The target was a DUF1893 domain-containing protein from Chloroflexota.

Target sequence: MEDIDLARSLLKDDKQHLVIVKKGQVLFTSRERGIAPFFQAVKSMEKDLHNAAVADRVVGLAVAMLCLHARIASVYGGIASQKALDMLKKKGVAVSSGNTVPYISNYDGTDLCPFEKLAESCRKPSQLFAALLALFAEGGQ

Starting minibinder sequence: QIDIDGLSKEDLVIYAFALGTALYLQAREKGISVKPFYDYKNMTIEELKEVIREIREILKELREQQ

Folding the sequences together gives this model.
């Protein structure tokens, strides 16, 4: 079984929101919504995530940039934005989605998700990572 | 807190978005409405610094709630 296949199965069958697999081993799981768990995994695990597989229920531009920063090799999004798919494909990441949407909206559907707005302000994945560091340091515990 | 006096305009824009996002999330949790994000790219460096300082004060107030 490929790493991405195991990650996808746990996303679906174990109701995870995020699953990271490498060399047949589950490195990280979270049932928590949002980008914070993935950001913490990237921050704490660093190079251990190189060439890992990531399955996430929602893949927007922010998640895509984190994947690129962490050098993730394959990505599955339950829902993925077109910009995220295009960015990952262009950078050579094996990526697929269950449903493709034009953008990831906020909670009530009236605007972009705030993390998507933040990601759009960044030109490079490293800038997004630095911005998330600042966001979580200033925004709370 | 990051010292913003030495940041480039590009970095100030990104930092303003990061702080604005933090504010939005905290305000939403408390049921408080906040202003939409500004067009930071079209602001001057001094305007950006002023907005960042304003956001920091609001975040501090929310953190010190009674």
């Amino acid at each position: 079984m490929e790493d991405i296949d195991l990650a996808r199965s746990l996303l679906k069958d174990d109701k995870q929101h995020l699953v990271i697999v490498k060399k047949g081993q589950v490195l990280f799981t979270s049932r928590e919504r949002g980008i914070a768990p993935f950001f913490q995994a990237v921050k704490s695990m660093e190079k251990d995530l190189h060439n890992a597989a990531v399955a996430d229920r929602v893949v927007g531009l922010a998640v895509a940039m984190l994947c690129l920063h962490a050098r993730i090799a394959s990505v599955y999004g339950g829902i993925a934005s077109q910009k995220a798919l295009d960015m990952l494909k262009k950078k050579g990441v094996a990526v697929s989605s269950g449903n493709t949407v034009p953008y990831i909206s906020n909670y009530d559907g009236t605007d972009l998700c705030p993390f998507e707005k933040l990601a759009e302000s960044c030109r490079k994945p490293s800038q997004l990572f630095a911005a998330l560091l600042a966001l979580f340091a200033e925004g709370g515990q | 807190q990051i010292d913003i006096d030495g940041l480039s305009k590009e970095d100030l824009v990104i930092y303003a978005f990061a702080l604005g996002t933090a504010l939005y999330l905290q305000a939403r949790e408390k049921g408080i409405s906040v202003k939409p994000f500004y067009d930071y790219k079209n602001m001057t460096i001094e305007e950006l610094k002023e907005v960042i300082r304003e956001i920091r004060e609001i975040l501090k107030e929310l953190r010190e709630q009674q």

All structures and outcomes described here were computed, and none was measured.

The first mutant, E10Y/F17T, altered two residues in the binder's first helix. E10 had formed a salt bridge with target R123 and a hydrogen bond with Q127, while F17 had rested against target S121. The mutant ranked lower than the starting design, which remained the running best. Its position on the target could not be modelled reliably. Loss of either the negative charge or the aromatic surface at 17 may have been responsible.

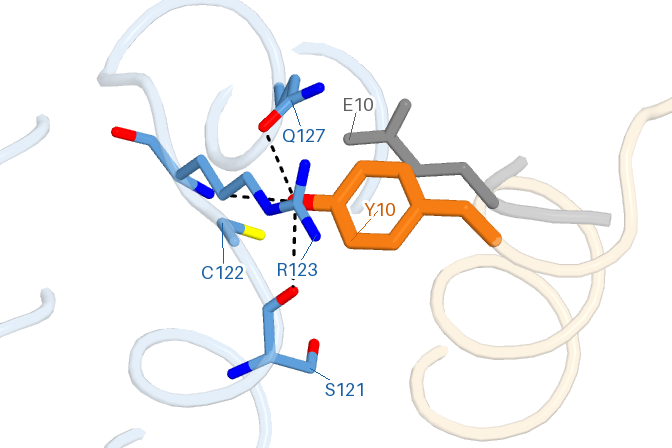
Binder mutation E10Y with target S121, C122, R123 and Q127, showing the old side chain in gray, the new one in orange and target residues in blue. Throughout, dashed lines are the polar contacts of just the one model drawn; the text counts only contacts that most of the models share.

S33N changed a binder loop serine that had no persistent contact with the target. Computed binding stayed about level, and the mutation was not kept. The asparagine found no regular partner either, which suggested that the choice between these small polar residues mattered little here.

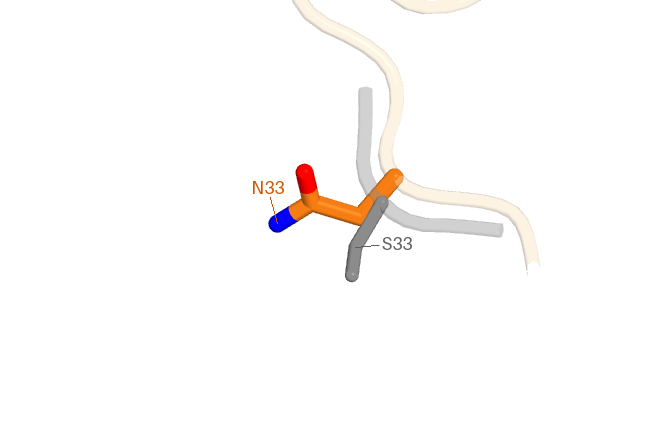
Binder mutation S33N, with no target residue near enough to be drawn.

Q1R/R56A replaced two binder residues that met target E138: the N-terminal Q1 had leaned against it, and R56, in the second helix, had formed a salt bridge with it. Predicted binding was weaker, and the arrangement of the complex became uncertain. An arginine at the chain end apparently could not stand in for one held on a helix, although it may also have done harm of its own.

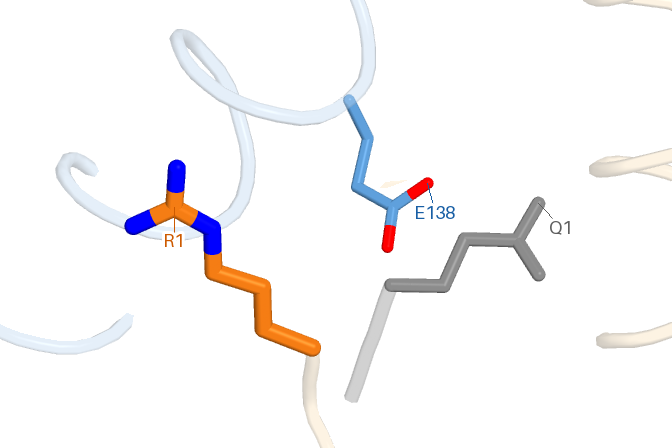
Binder mutation Q1R beside target E138, with the mutant superimposed on the earlier design's pose.

In R56S/R63Y, both mutations fell in the binder's second helix. R56 had paired with the charge of target E138, and R63 had donated a hydrogen bond to that residue's backbone. Computed binding went down sharply. No dependable bound structure emerged, but removing two positive charges near a glutamate, or introducing a bulky ring there, could have accounted for the decline.

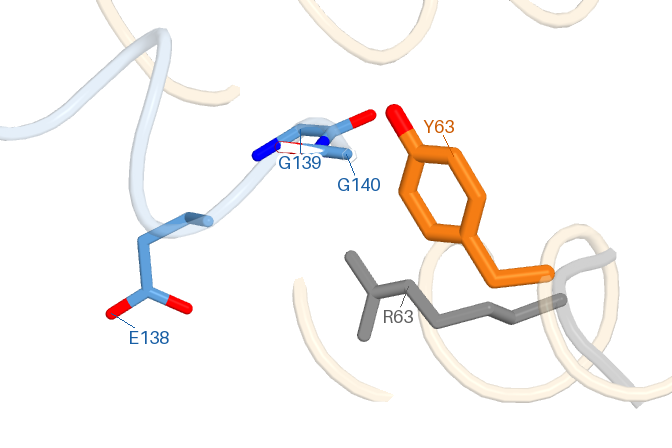
Binder mutation R63Y near target E138, G139 and G140, with the mutant overlaid on the earlier design's pose.

E10S/A22W shortened the binder glutamate that had engaged target R123 and Q127, and enlarged a first-helix alanine that had sat against target L135. This mutant underperformed the running best by a wide margin in silico, leaving its contacts unresolved. Serine could not supply a salt bridge, and tryptophan may have been too large for the space beside L135.

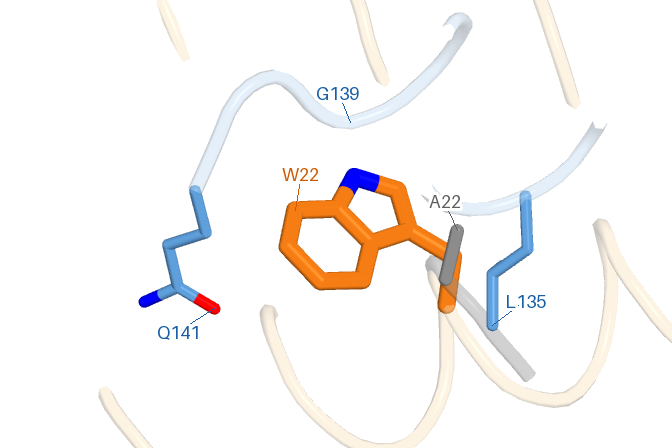
Binder mutation A22W with target L135, G139 and Q141.

E10S/F17T combined the same serine, in place of the partner of target R123 and Q127, with threonine in place of the ring on target S121. It ranked lower and could not be placed on the target with confidence. Both a small and a large neutral residue at binder position 10 had now fared poorly, but their shared companion, F17T, obscured the cause.

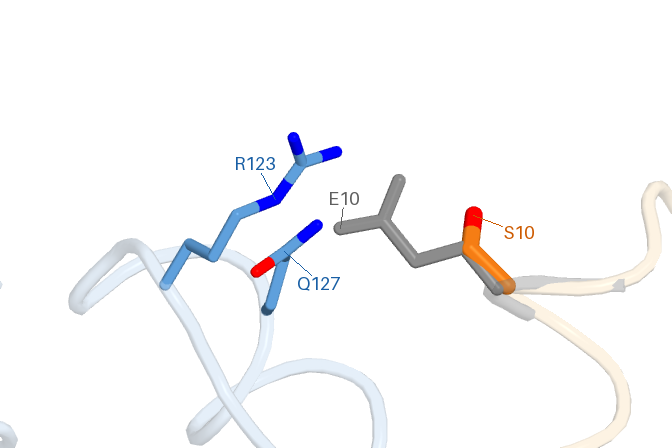
Binder mutation E10S with target R123 and Q127.

E10Q/R63Y involved two separate polar sites, the links from binder E10 to target R123 and Q127 and the bond from binder R63 to the backbone of target E138. Predicted binding was much weaker, with no trustworthy geometry to inspect. R63Y had now appeared in two large declines, which cast suspicion on the tyrosine without isolating its effect.

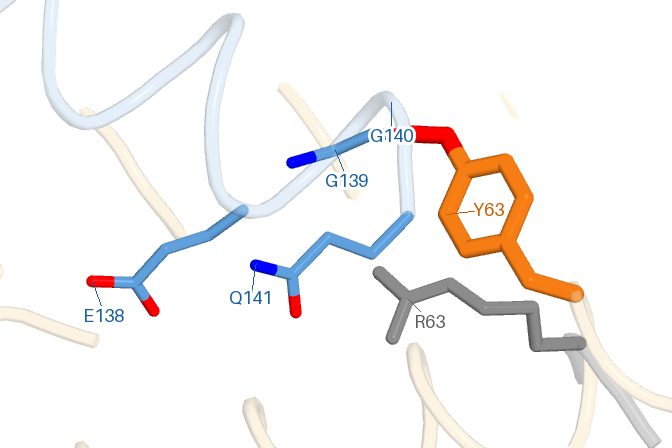
Binder mutation R63Y with target E138, G139, G140 and Q141.

E10Q alone exchanged the binder carboxylate facing target R123 and Q127 for an amide. Computed binding went down, and the binding mode was again uncertain. Because glutamine has nearly the shape of glutamate and can still form hydrogen bonds, the likeliest cause was the missing charge opposite R123. That reading also fitted the tyrosine and serine mutants.

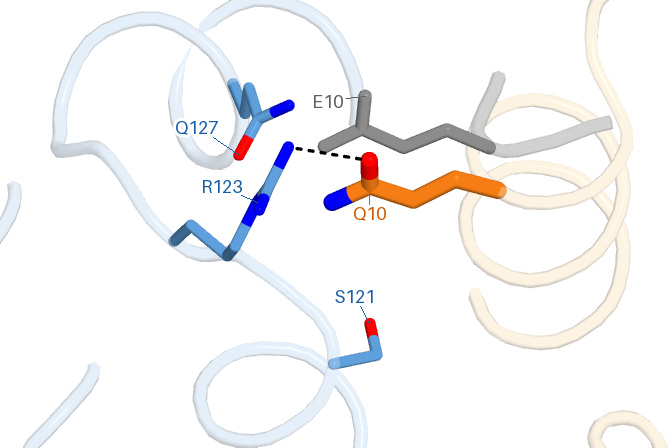
Binder mutation E10Q with target S121, R123 and Q127.

T21M/Q26T lay farther along the binder's first helix. T21 had nestled against target P114, F115 and L135, and Q26 had hydrogen-bonded to the backbone of target G139. The pair underperformed in silico and yielded no reliable complex. Methionine may have been too long for this nonpolar patch, or the threonine at 26 too short to reach the target backbone.

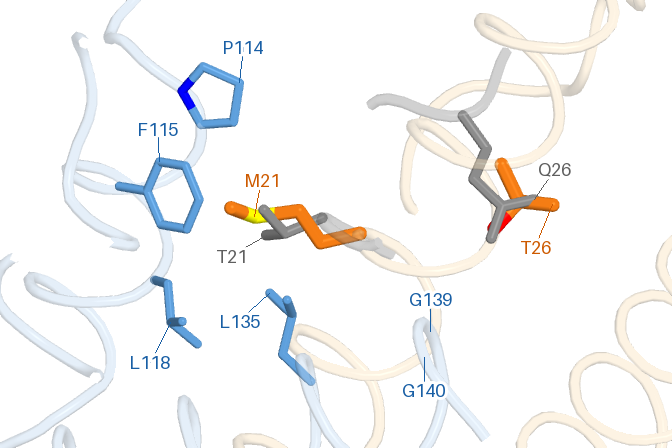
Binder mutations T21M/Q26T with target P114, F115, L118, L135, G139 and G140.

I14L/F37V changed a first-helix isoleucine that had lain against target C122 and Q127, together with a binder loop phenylalanine that had only grazed target K117. The mutant ranked far lower, and its placement was unclear. Since both replacements were still hydrophobic, shape or size probably mattered, whether the branching of isoleucine or the bulk of the ring.

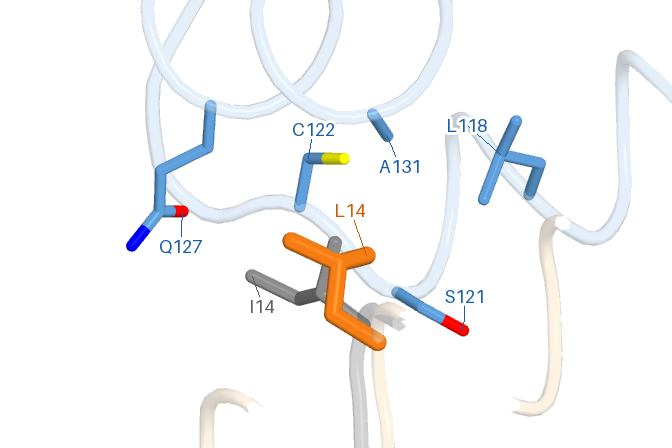
Binder mutation I14L with target L118, S121, C122, Q127 and A131.

F17Y/L25Y put two tyrosines on the binder's first helix, where F17 had touched target S121 and L25 had touched target F115. Predicted binding was stronger, and this mutant replaced the starting design as the running best. Y17 reached target L118 as well as S121, Y25 covered both P114 and F115, and binder F37 gained a contact with P114. Aromatic rings often stack well on proline, so broader coverage of this target helix was a plausible explanation, though neither tyrosine could be credited alone.

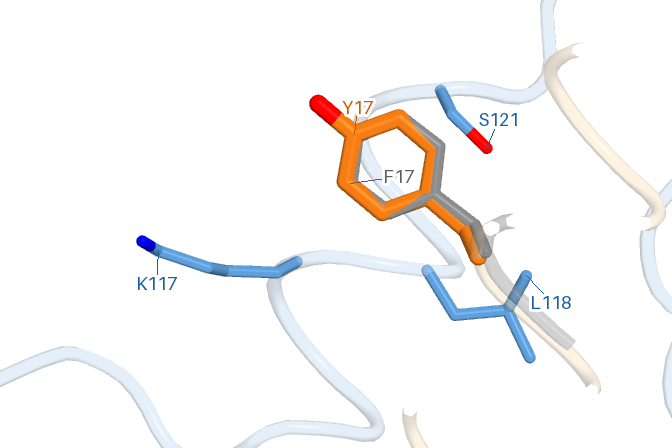
Binder mutation F17Y with target K117, L118 and S121.

K41S, made on that background, replaced a binder loop lysine with no lasting target contact. Computed binding went up, and the mutation was carried forward. S41 also lacked a steady partner, but binder T21 acquired a hydrogen bond to the backbone of target P114. The loop may have influenced how the helix sat; the contacts at position 41 itself offered no explanation.

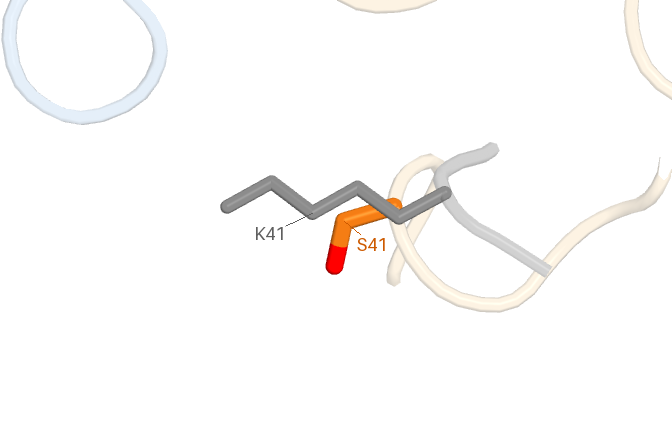
Binder mutation K41S, with no target residue close enough to appear.

Q1S/Y25N placed smaller polar residues where binder Q1 had met target E138 and binder Y25 had covered target P114 and F115. It underperformed the running best heavily in silico, and no convincing bound arrangement was found. Asparagine seemed a poor match for a proline and a phenylalanine, whose surfaces favor a broad nonpolar partner, but a contribution from Q1S could not be excluded.

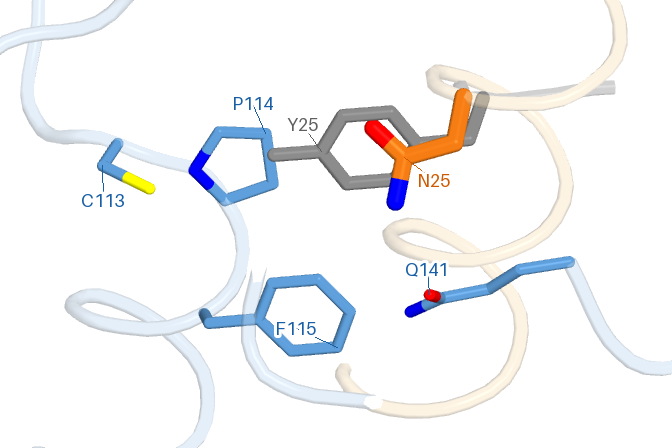
Binder mutation Y25N with target C113, P114, F115 and Q141.

T21V/Y40F removed two hydroxyl groups from the binder. T21 had touched target P114, F115 and L135 and bonded to the P114 backbone, whereas Y40, in the loop, had made no consistent target contact. The mutant ranked higher and became the running best. V21 gave up the hydrogen bond but retained its neighbors and added target L118, while F40 stayed out of the interface. Nearby, binder A18 shifted from target A131 to L135 and binder Y15 gained packing against E138, as binder A22 and Q26 lost touch with L135 and G139, respectively. Valine resembles threonine with a methyl in place of the hydroxyl, so it probably suited the hydrophobic patch without crowding it, although Y40F may have shared in the gain.

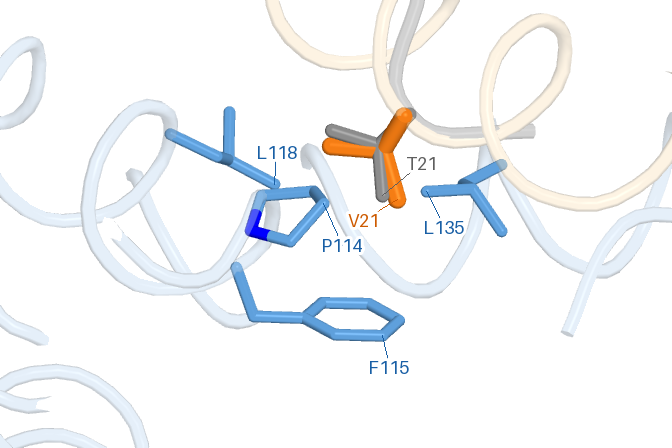
Binder mutation T21V with target P114, F115, L118 and L135.

I2L/R63K made conservative exchanges near the two ends of the binder, where I2 had rested on target A134 and R63 had bonded to the backbone of target E138. Predicted binding was essentially unchanged, and the running best stood. L2 only brushed E138, and K63 held no steady contact. The backbone hydrogen bond thus looked dispensable in this setting, so the earlier declines with R63Y may have reflected lost charge, added bulk or the accompanying mutations.

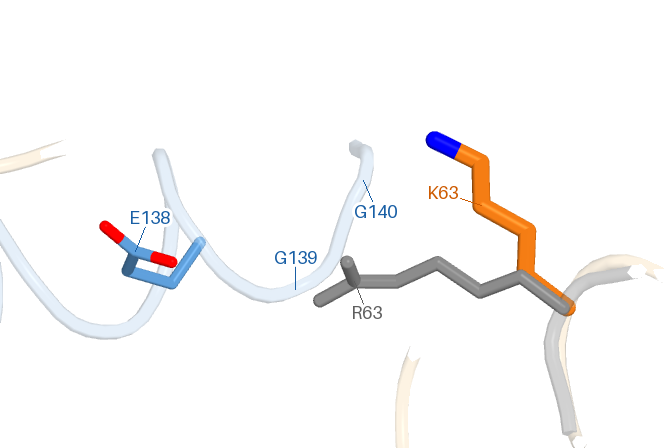
Binder mutation R63K with target E138, G139 and G140.

I2L by itself changed only the branching of the binder residue that had lain on target A134. It ranked about the same and was not retained. Leucine again traded that contact for a glancing one with target E138, implying that close packing at this position contributed little.

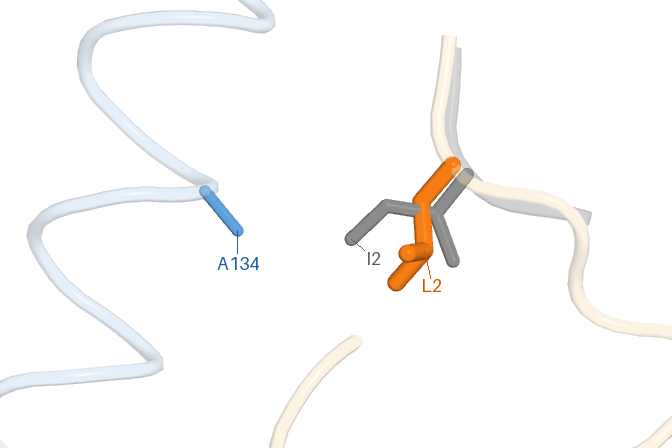
Binder mutation I2L with target A134.

V21T/Y25L restored two of the binder's starting residues. V21 had contacted target P114, F115, L118 and L135, and Y25 had spanned P114 and F115. Computed binding went down steeply, and both reversions were discarded. T21 no longer reached L118, L25 touched only F115, and binder R28 lost its contact with target Y107. New contacts from binder A22 and Q26 to target G139 evidently did not compensate. The result supported the value of covering the nonpolar patch, without dividing the effect between the two positions.

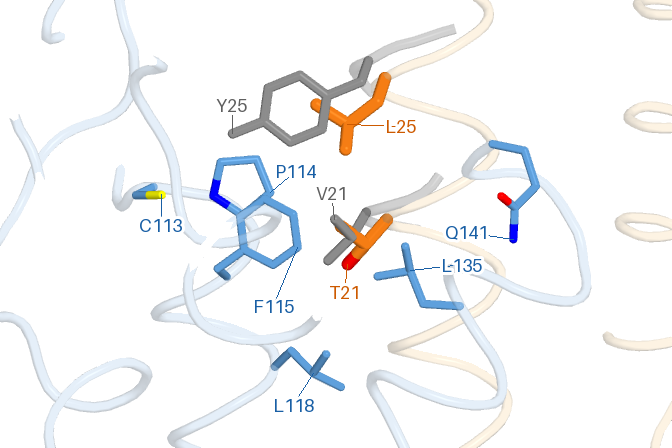
Binder mutations V21T/Y25L with target C113, P114, F115, L118, L135 and Q141.

The best design overall carried F17Y/T21V/L25Y/Y40F/K41S and ranked far higher than the starting design.

Final minibinder sequence: QIDIDGLSKEDLVIYAYALGVALYYQAREKGISVKPFYDFSNMTIEELKEVIREIREILKELREQQ

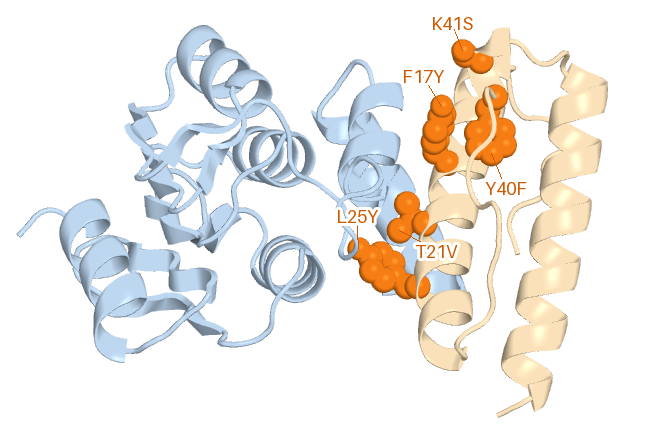
The whole final complex, with the target in pale blue, the binder in pale orange and side chains that differ from the start as orange spheres.

The predictions favored a binder whose first helix covered the hydrophobic surface formed by target P114, F115, L118 and L135. The preferred arrangement placed compact nonpolar side chains, binder A18 and V21, at the center, with tyrosines at 17 and 25 on either side and the rings of Y24 and F37 also against target P114. Toward one end, it paired a negative charge at binder position 10 with target R123 and kept isoleucine at 14 against target S121, C122 and Q127. Binder Y15 and R63 offered hydrogen bonds to target E138, although lysine was tolerated at 63. Away from the interface, serine was favored over lysine at binder position 41, for reasons that remained unclear.

The clearest change to avoid was neutralizing binder E10. On the less direct evidence of paired mutations, the predictions also disfavored long or bulky residues at binder positions 21 and 22, smaller replacements for the rings at 17, 25 and 37, leucine at 14, tyrosine at 63 and, in the starting design, removal of R56.